# Substitutions in a minibinder against a phytocyanin domain-containing protein

The target was a phytocyanin domain-containing protein: MLHQGSRFSSLMMLYAIVSLPSLMLKSEGLEHIVGDSSGWELLTNYTNWTQGREFHVGDVLVFNYNSDQHNVMQVNSTAYKDCGRDNYISLFTKGNDSVIISEAGEHWFICGVDDHCENGQKLSINVAP

The starting design was an 89-residue minibinder: QPKPTKAELEDLISDLDKGKLTPETMAALKNAVKVYKKEKAEYAANGGKPAGAAGMSAEELEEAELNFKKLEYIRNKAKKKGLLPLVEQ

A model of the two together, with the target as the first chain:
């Protein structure tokens, strides 16, 4: 009786230990809400938002915005600098877009609407492996 | 003239971006430009802060300053689009 109870407790603890590392690995990717409660909007300094944040492969960027007013364009470094809209990697328009970071290195995002990028609606992050 | 709400400023920006120049949009633009000029003068008189800044929380001050930046952005967009003569007195 007591030995079987110990085996069930040990099996539960062993199962939980094995499951916890696997579950933690599956959820190690952090969600970063771009701009926090202010979301993705004009006239926000996203360089300030990145201060003190670390980005890792498997993390998720969440862009919250009114889809009638903004979009999210994933772009290369040249388009980020010049606010170029013609050559994008990905375009998101849903207003609540979750972007999985699948590669290390620099990643760039702009709003492609009118002059929003030129007026600061752009994000650059550096992703650690 | 009542101050535009955050949502009204955002809708006005969207209408201007789309070139949607209805009578309602032009009335909202005229009001926004008038409010901008008033607040700009108040900021200048109040050491670069909004009127009533001393009574504001940090969050209220930040929101007020962001809304002023939106008014300035709207006025500058209207200038770039050649709309200021239509809405200034």
């Amino acid at each position: 009786m007591l030995h079987q109870g110990s085996r069930f407790s040990s099996l539960m603890m062993l199962y939980a230990i094995v499951s916890l590392p696997s579950l933690m690995l599956k959820s190690e990717g952090l969600e970063h809400i771009v701009g926090d409660s202010s979301g993705w909007e004009l006239l926000t300094n996203y360089t300030n938002w990145t201060q003190g944040r670390e980005f890792h492969v498997g993390d998720v960027l969440v862009f919250n915005y009114n889809s009638d007013q903004h979009n999210v364009m994933q772009v290369n470094s040249t388009a980020y600098k010049d606010c170029g809209r013609d050559n994008y990697i990905s375009l998101f328009t849903k207003g609540n877009d979750s972007v999985i970071i699948s590669e290390a290195g620099e990643h760039w995002f702009i709003c492609g609407v009118d002059d929003h990028c030129e007026n600061g609606q752009k994000l650059s992050i550096n992703v650690a492996p | 003239q009542p101050k535009p709400t955050k949502a009204e400023l955002e809708d006005l920006i969207s209408d201007l971006d789309k070139g949607k120049l209805t009578p309602e949009t032009m009335a909202a633009l005229k009001n926004a430009v008038k409010v901008y000029k008033k607040e700009k003068a108040e900021y200048a008189a109040n050491g670069g802060k909004p009127a009533g800044a001393a009574g504001m929380s940090a969050e209220e001050l930040e929101e007020a300053e962001l809304n002023f930046k939106k008014l300035e952005y709207i006025r500058n967009k209207a200038k770039k689009k050649g709309l200021l003569p239509l809405v200034e007195q």

All structures and effects on binding came from computation, and none from experiment.

## Glutamate 10 to histidine and tyrosine 73 to serine

Changing the binder's glutamate 10 to histidine and tyrosine 73 to serine was predicted to make it a far looser binder than the starting design, our baseline. Glu10, in helix 1, had sat near the like-charged target Glu41. Tyr73, in helix 3, had rested against target Leu42, Asp115 and Asn119 and hydrogen-bonded to Asp115. The mutant could not be placed reliably on the target. Losing the ring was a plausible cause, but the two effects could not be separated.

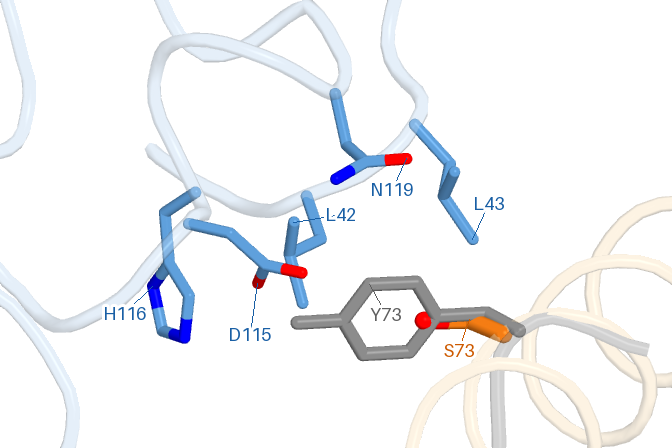
Tyrosine 73 (gray) to serine (orange), overlaid on the baseline pose, with target Leu42, Asp115 and Asn119 in blue. These views use one predicted model apiece and draw its polar contacts as dashes; the text follows the consensus of the predictions, so the two can differ.

## Lysine 81 to leucine

The computed effect of lysine 81 to leucine was to weaken binding greatly. Neither side chain at this helix 3 position kept steady contact with the target, so the contacts did not explain the loss.

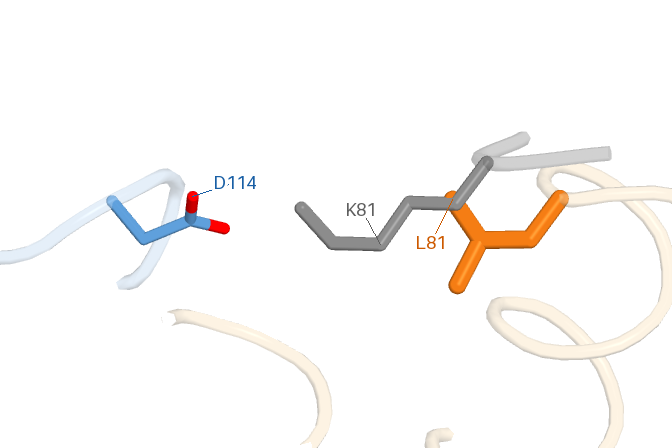
Lysine 81 to leucine, shown with target Asp114.

## Threonine 25 to valine

Relative to the baseline, the threonine 25 to valine mutant was expected to bind about the same. This swapped a hydroxyl for a methyl in helix 2, where neither residue consistently touched the target. The baseline stayed as it was.

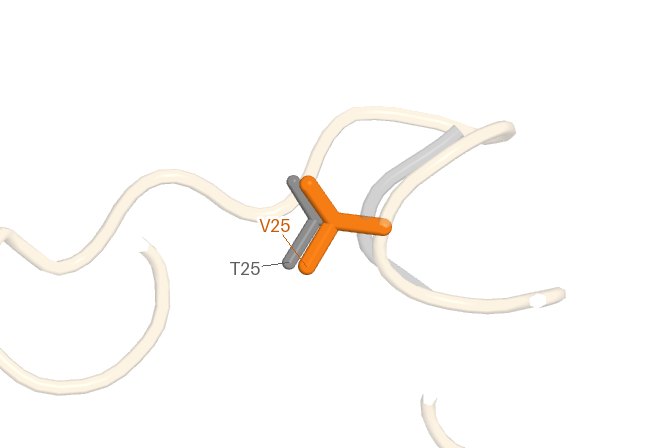
Threonine 25 to valine, with no target residue close enough to draw.

## Aspartate 17 to lysine

Carrying aspartate 17 to lysine, the design was modelled as a much weaker binder than the baseline. Asp17, in helix 1, had lain near the target's acidic Asp114 and Asp115, so a positive charge might have seemed suitable. But it had also leaned against Asp114 and hydrogen-bonded to target His116. The mutant had no dependable binding mode, perhaps because a charged lysine side chain cannot accept that hydrogen bond.

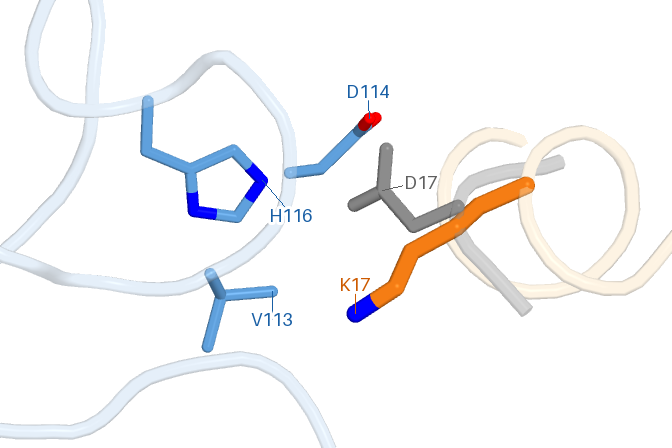
Aspartate 17 to lysine, with target Val113, Asp114 and His116.

## Lysine 77 to tyrosine

Lysine 77 to tyrosine made for a far looser binder in the prediction. Lys77, in helix 3, had formed salt bridges with target Asp114 and Asp115, and with tyrosine there the binder's placement became uncertain. A neutral ring presumably could not stand in for a positive charge facing this acidic loop.

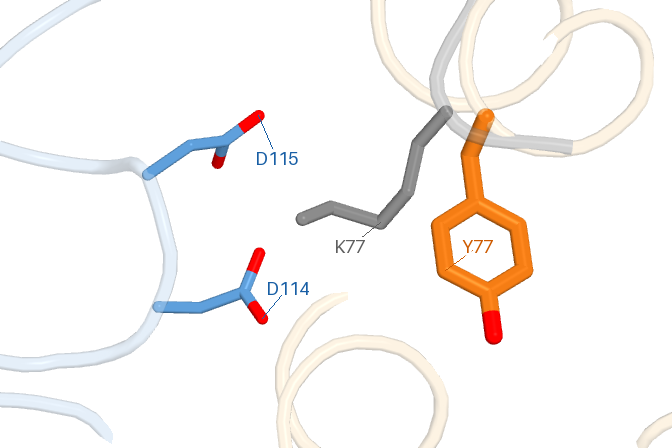
Lysine 77 to tyrosine, overlaid on the baseline pose, with target Asp114 and Asp115.

## Glutamate 10 to leucine

What glutamate 10 to leucine did to predicted binding was weaken it. The like-charge pairing with target Glu41 disappeared, and leucine lay against that residue instead. A hydrocarbon side chain may have been a poor neighbour for a carboxylate that prefers water. Removing an apparent repulsion was therefore no guarantee of a gain.

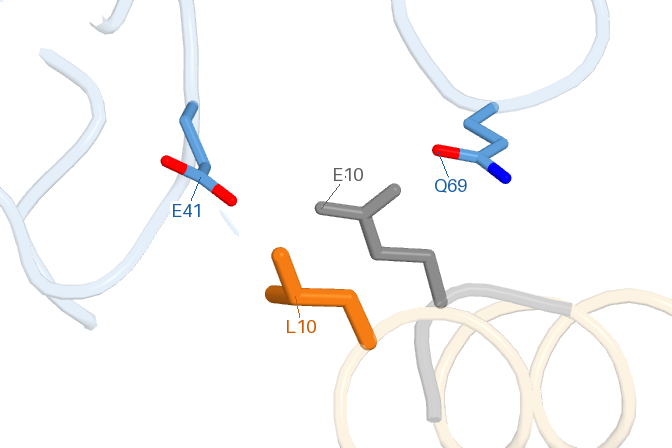
Glutamate 10 to leucine, with target Glu41 and Gln69.

## Aspartate 11 to serine and lysine 77 to methionine

Against the baseline, the mutant with aspartate 11 to serine and lysine 77 to methionine was computed to bind far worse. Asp11, in helix 1, had hydrogen-bonded to target Gln69, while Lys77 had paired with the acidic loop. No convincing complex emerged. Serine's shorter reach, methionine's lack of charge, or both could have been responsible.

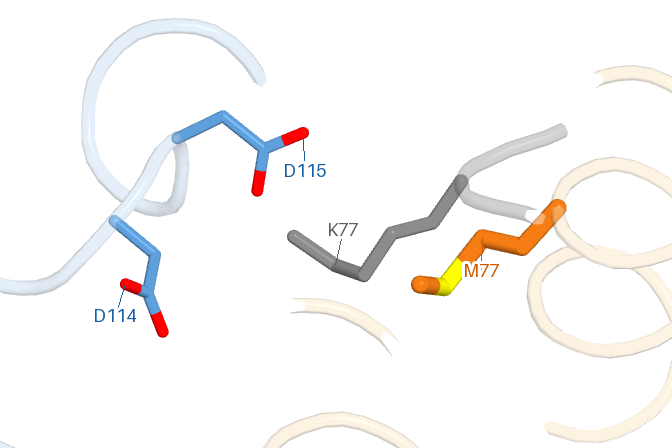
Lysine 77 to methionine, with target Asp114 and Asp115.

## Leucine 66 to tyrosine

With leucine 66 to tyrosine, the design was predicted to be a much weaker binder. Leu66, in helix 3, had made a hydrophobic contact with target Leu43. The mutant's position on the target was unresolved, so poor accommodation of the larger, more polar ring was only a possible explanation.

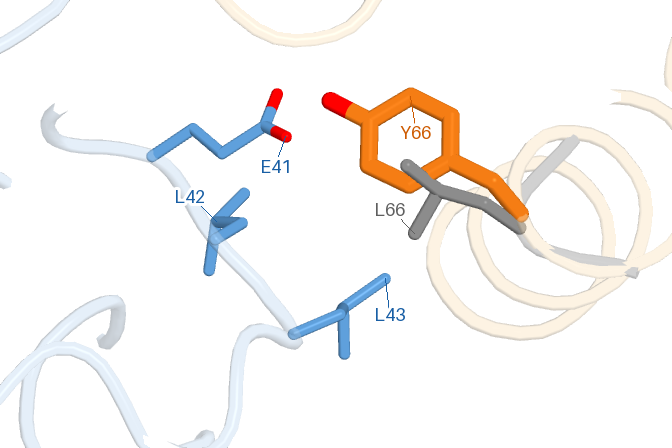
Leucine 66 to tyrosine, overlaid on the baseline pose, with target Glu41, Leu42 and Leu43.

## Glutamate 10 to tyrosine and aspartate 11 to alanine

Together, glutamate 10 to tyrosine and aspartate 11 to alanine made modelled binding far looser. In place of the like-charge pairing, Tyr10 hydrogen-bonded to target Glu41, touched both Glu41 and Gln69, and made a backbone hydrogen bond with the latter. Ala11, however, only grazed target Gln69. Losing the Asp11 hydrogen bond may have outweighed the new contacts, though neither substitution was tried alone.

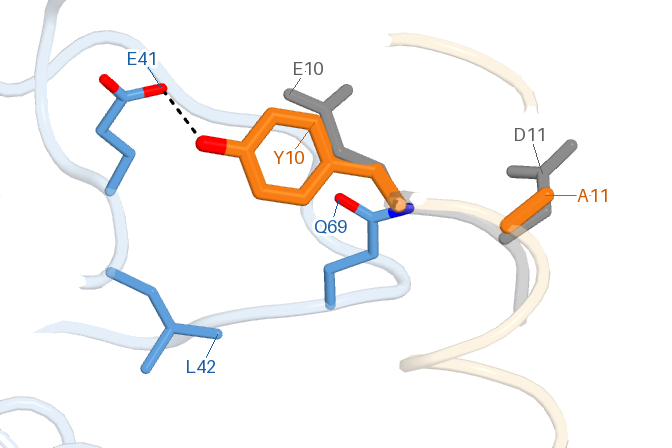
Glutamate 10 to tyrosine and aspartate 11 to alanine, with target Glu41, Leu42 and Gln69.

## Leucine 66 to serine

The expected effect of leucine 66 to serine was to weaken binding sharply. No trustworthy bound arrangement was found, and a small polar residue probably offered target Leu43 little to rest against. Alongside the tyrosine result, this suggested that both the size and the hydrophobicity of leucine suited the site.

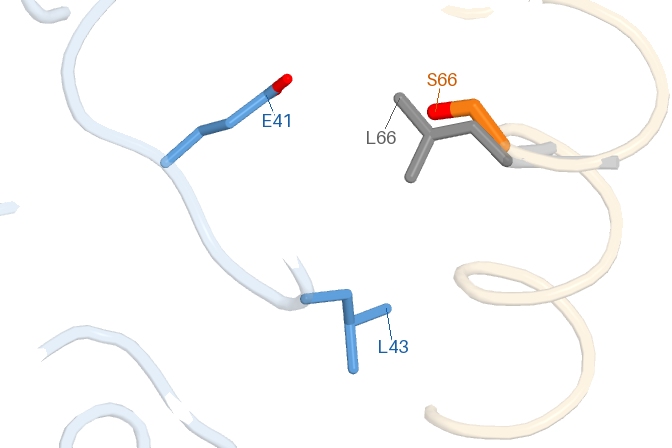
Leucine 66 to serine, overlaid on the baseline pose, with target Glu41 and Leu43.

## Aspartate 11 to leucine and lysine 69 to leucine

Relative to the baseline, the mutant combining aspartate 11 to leucine with lysine 69 to leucine was predicted to bind far worse. A leucine side chain could not reproduce the hydrogen bond from Asp11 to target Gln69. The binder's own Lys69, in helix 3, had merely brushed target Leu43. With the mutant's placement in doubt, neither substitution could be singled out.

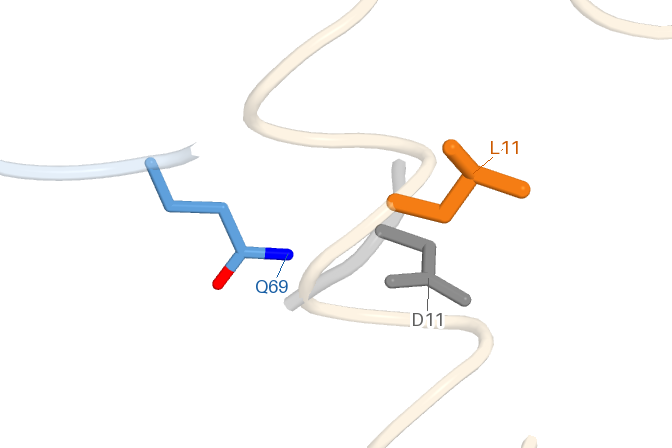
Aspartate 11 to leucine, with target Gln69.

## Glutamate 10 to methionine and lysine 69 to valine

Carrying glutamate 10 to methionine and lysine 69 to valine, the binder differed little from the baseline in computed strength. Met10 shed the negative charge near target Glu41 and settled against target Gln69, while Val69 met target Leu43 more fully than lysine had. Meanwhile, binder Ser14 lost its contact with Gln69. Gains and losses may have cancelled, and the pair was not kept.

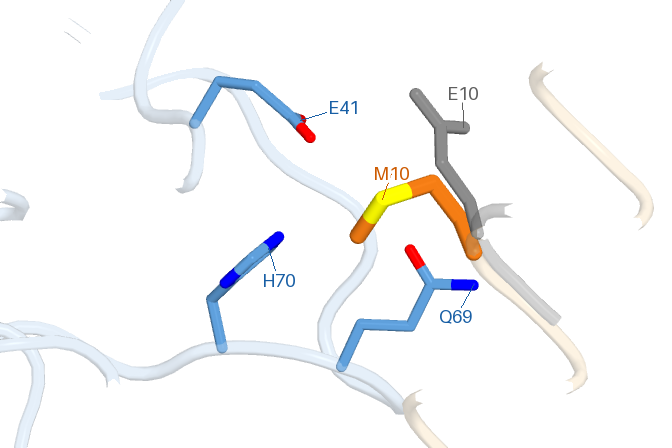
Glutamate 10 to methionine, with target Glu41, Gln69 and His70.

## Lysine 69 to glutamine

Changing the binder's lysine 69 to glutamine was expected to make binding far looser. The mutant lacked a well-defined place on the target, which the faint original contact with target Leu43 did not explain.

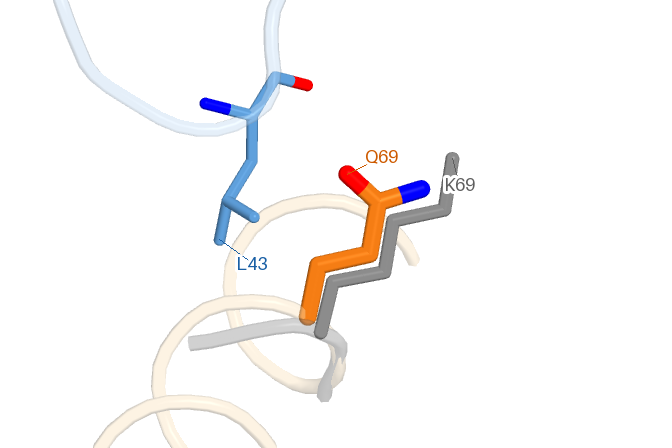
Lysine 69 to glutamine, overlaid on the baseline pose, with target Leu43.

## Tyrosine 73 to lysine

What tyrosine 73 to lysine did to modelled binding was weaken it severely. Lysine could in principle have paired with target Asp115, yet no reliable complex appeared. This time position 73 changed alone, supporting the inference that it needed a broad ring to span target Leu42, Asp115 and Asn119 while supplying a hydrogen bond.

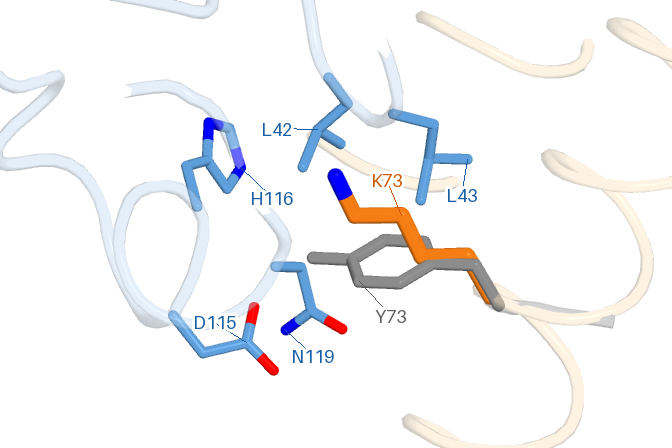
Tyrosine 73 to lysine, overlaid on the baseline pose, with target Leu42, Asp115 and Asn119.

## Aspartate 17 to glutamate and threonine 25 to valine

Compared with the baseline, the mutant with aspartate 17 to glutamate and threonine 25 to valine was predicted to bind better. Still near the target's acidic pair, Glu17 kept the contact with Asp114 and the hydrogen bond to His116, and now also nestled against that histidine. Binder Ile13 lost touch with target Leu42. Val25 made no lasting contact and had changed little alone, so glutamate's extra methylene was the likelier source of the gain. Both substitutions entered the new baseline.

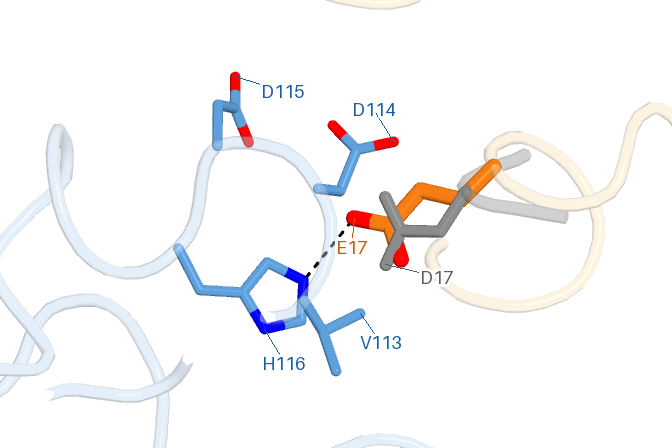
Aspartate 17 to glutamate, with target Asp114, Asp115 and His116.

## Leucine 66 to histidine and lysine 77 to histidine

With leucine 66 to histidine and lysine 77 to histidine, the design was computed to be a weaker binder than the new baseline. His66 retained contact with target Leu43, touched and hydrogen-bonded to Glu41, and bonded to the backbone of Leu42 and Leu43. Binder Ile13 also regained target Leu42. But His77, shorter than lysine and usually neutral, no longer held target Asp114 or Asp115. The lost salt bridges may have cost more than the additions returned.

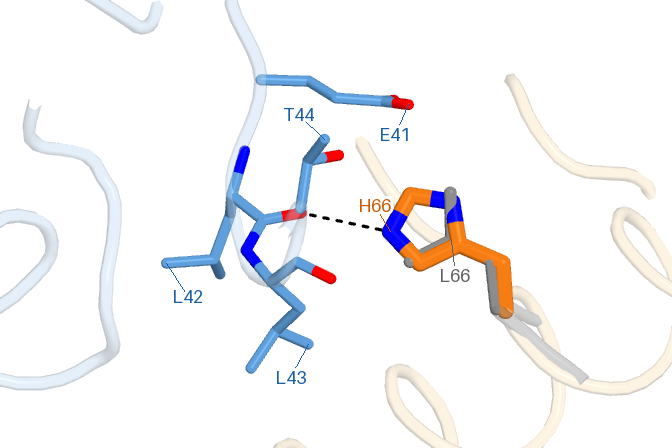
Leucine 66 to histidine, with target Glu41, Leu42, Leu43 and Thr44.

## Serine 14 to leucine and lysine 69 to valine

Serine 14 to leucine and lysine 69 to valine made the predicted complex far looser. Leu14, in helix 1, touched target Gln69 as serine had, and Val69 again lay against target Leu43. However, binder Asp11 lost its hydrogen bond to Gln69. The bulkier leucine may have disturbed it, although that substitution was not isolated.

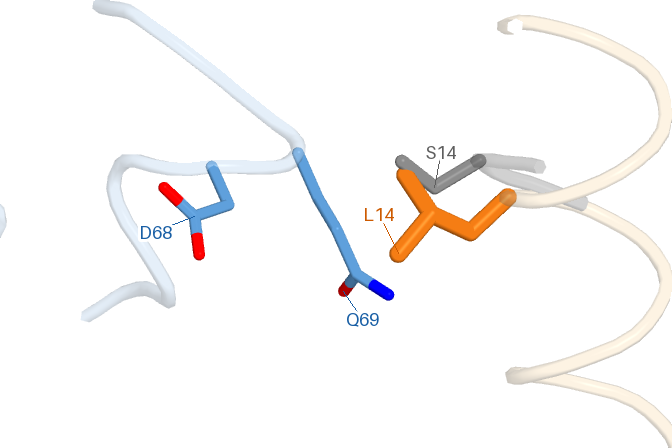
Serine 14 to leucine, with target Asp68 and Gln69.

## Lysine 18 to tyrosine and tyrosine 73 to alanine

The computed effect of lysine 18 to tyrosine with tyrosine 73 to alanine was to weaken binding greatly. Lys18, in helix 1, had scarcely reached target Asp68, whereas Tyr73 in this baseline had covered target Leu42, Leu43, Asp115 and Asn119. Like the other mutants lacking that ring, this one could not be positioned with confidence, though Tyr18 may have contributed.

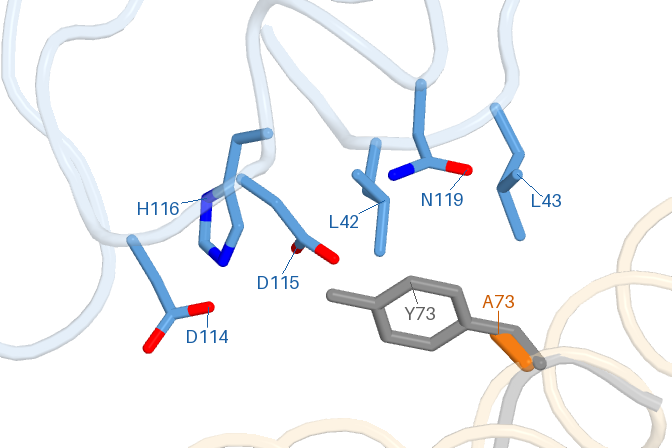
Tyrosine 73 to alanine, overlaid on the baseline pose, with target Leu42, Leu43, Asp115 and Asn119.

## Lysine 70 to tyrosine

Relative to the baseline, the lysine 70 to tyrosine mutant was expected to bind better. Lys70, in helix 3, had formed a salt bridge with target Glu41 and lain against Leu43. Tyrosine gave up the bridge, kept the Leu43 contact and hydrogen-bonded to the backbone of target Leu42. A ring tipped with a hydroxyl plausibly suited a loop offering both hydrophobic side chains and accessible backbone. The substitution was kept.

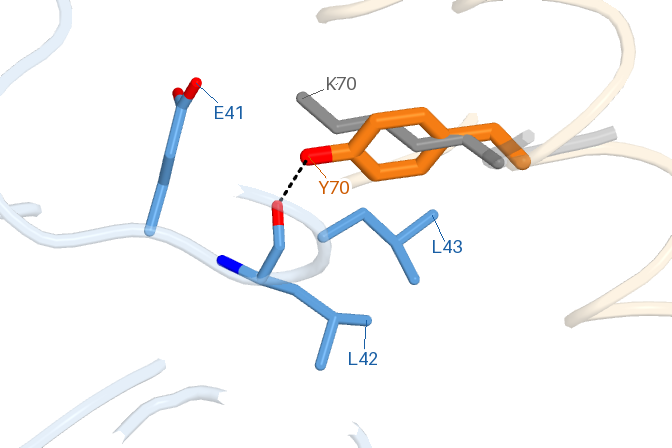
Lysine 70 to tyrosine, with target Glu41, Leu42 and Leu43.

## Aspartate 17 to glutamate, threonine 25 to valine and lysine 70 to tyrosine

The best design carried these three substitutions and was predicted to bind far better than the start: QPKPTKAELEDLISDLEKGKLTPEVMAALKNAVKVYKKEKAEYAANGGKPAGAAGMSAEELEEAELNFKYLEYIRNKAKKKGLLPLVEQ

Its interface was modelled with confidence. Helices 1 and 3 met a target surface made mostly of loops, and binder Lys6 formed a salt bridge with target Glu41, which still lay near binder Glu10.

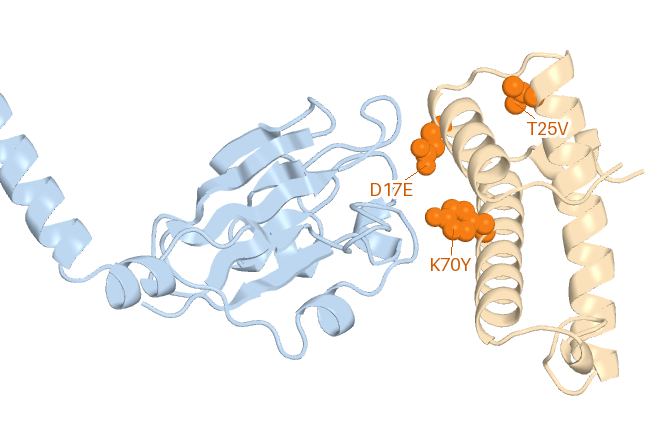
The whole final complex, with the target pale blue, the binder pale orange and the substituted side chains as orange spheres.

## What this target wanted from a binder

On helix 3, the predictions favored tyrosine at 73 to span target Leu42, Asp115 and Asn119, tyrosine at 70 for Leu43 and the Leu42 backbone, and a positive lysine at 77 for Asp114 and Asp115. On helix 1, they favored an acidic hydrogen-bond acceptor at 17 for target His116, probably best as glutamate. Aspartate at 11 and a small serine at 14 appeared to suit target Gln69, though that evidence came only from paired substitutions.

The predictions argued against removing the ring at binder position 73, neutralizing 77, reversing the charge at 17, or replacing Glu10 merely because it faced another acid. They also favored leaving the binder's Leu66, Lys69 and Lys81 alone. None was among the final design's main contacts, yet single substitutions at each had sharply weakened the starting design's computed binding.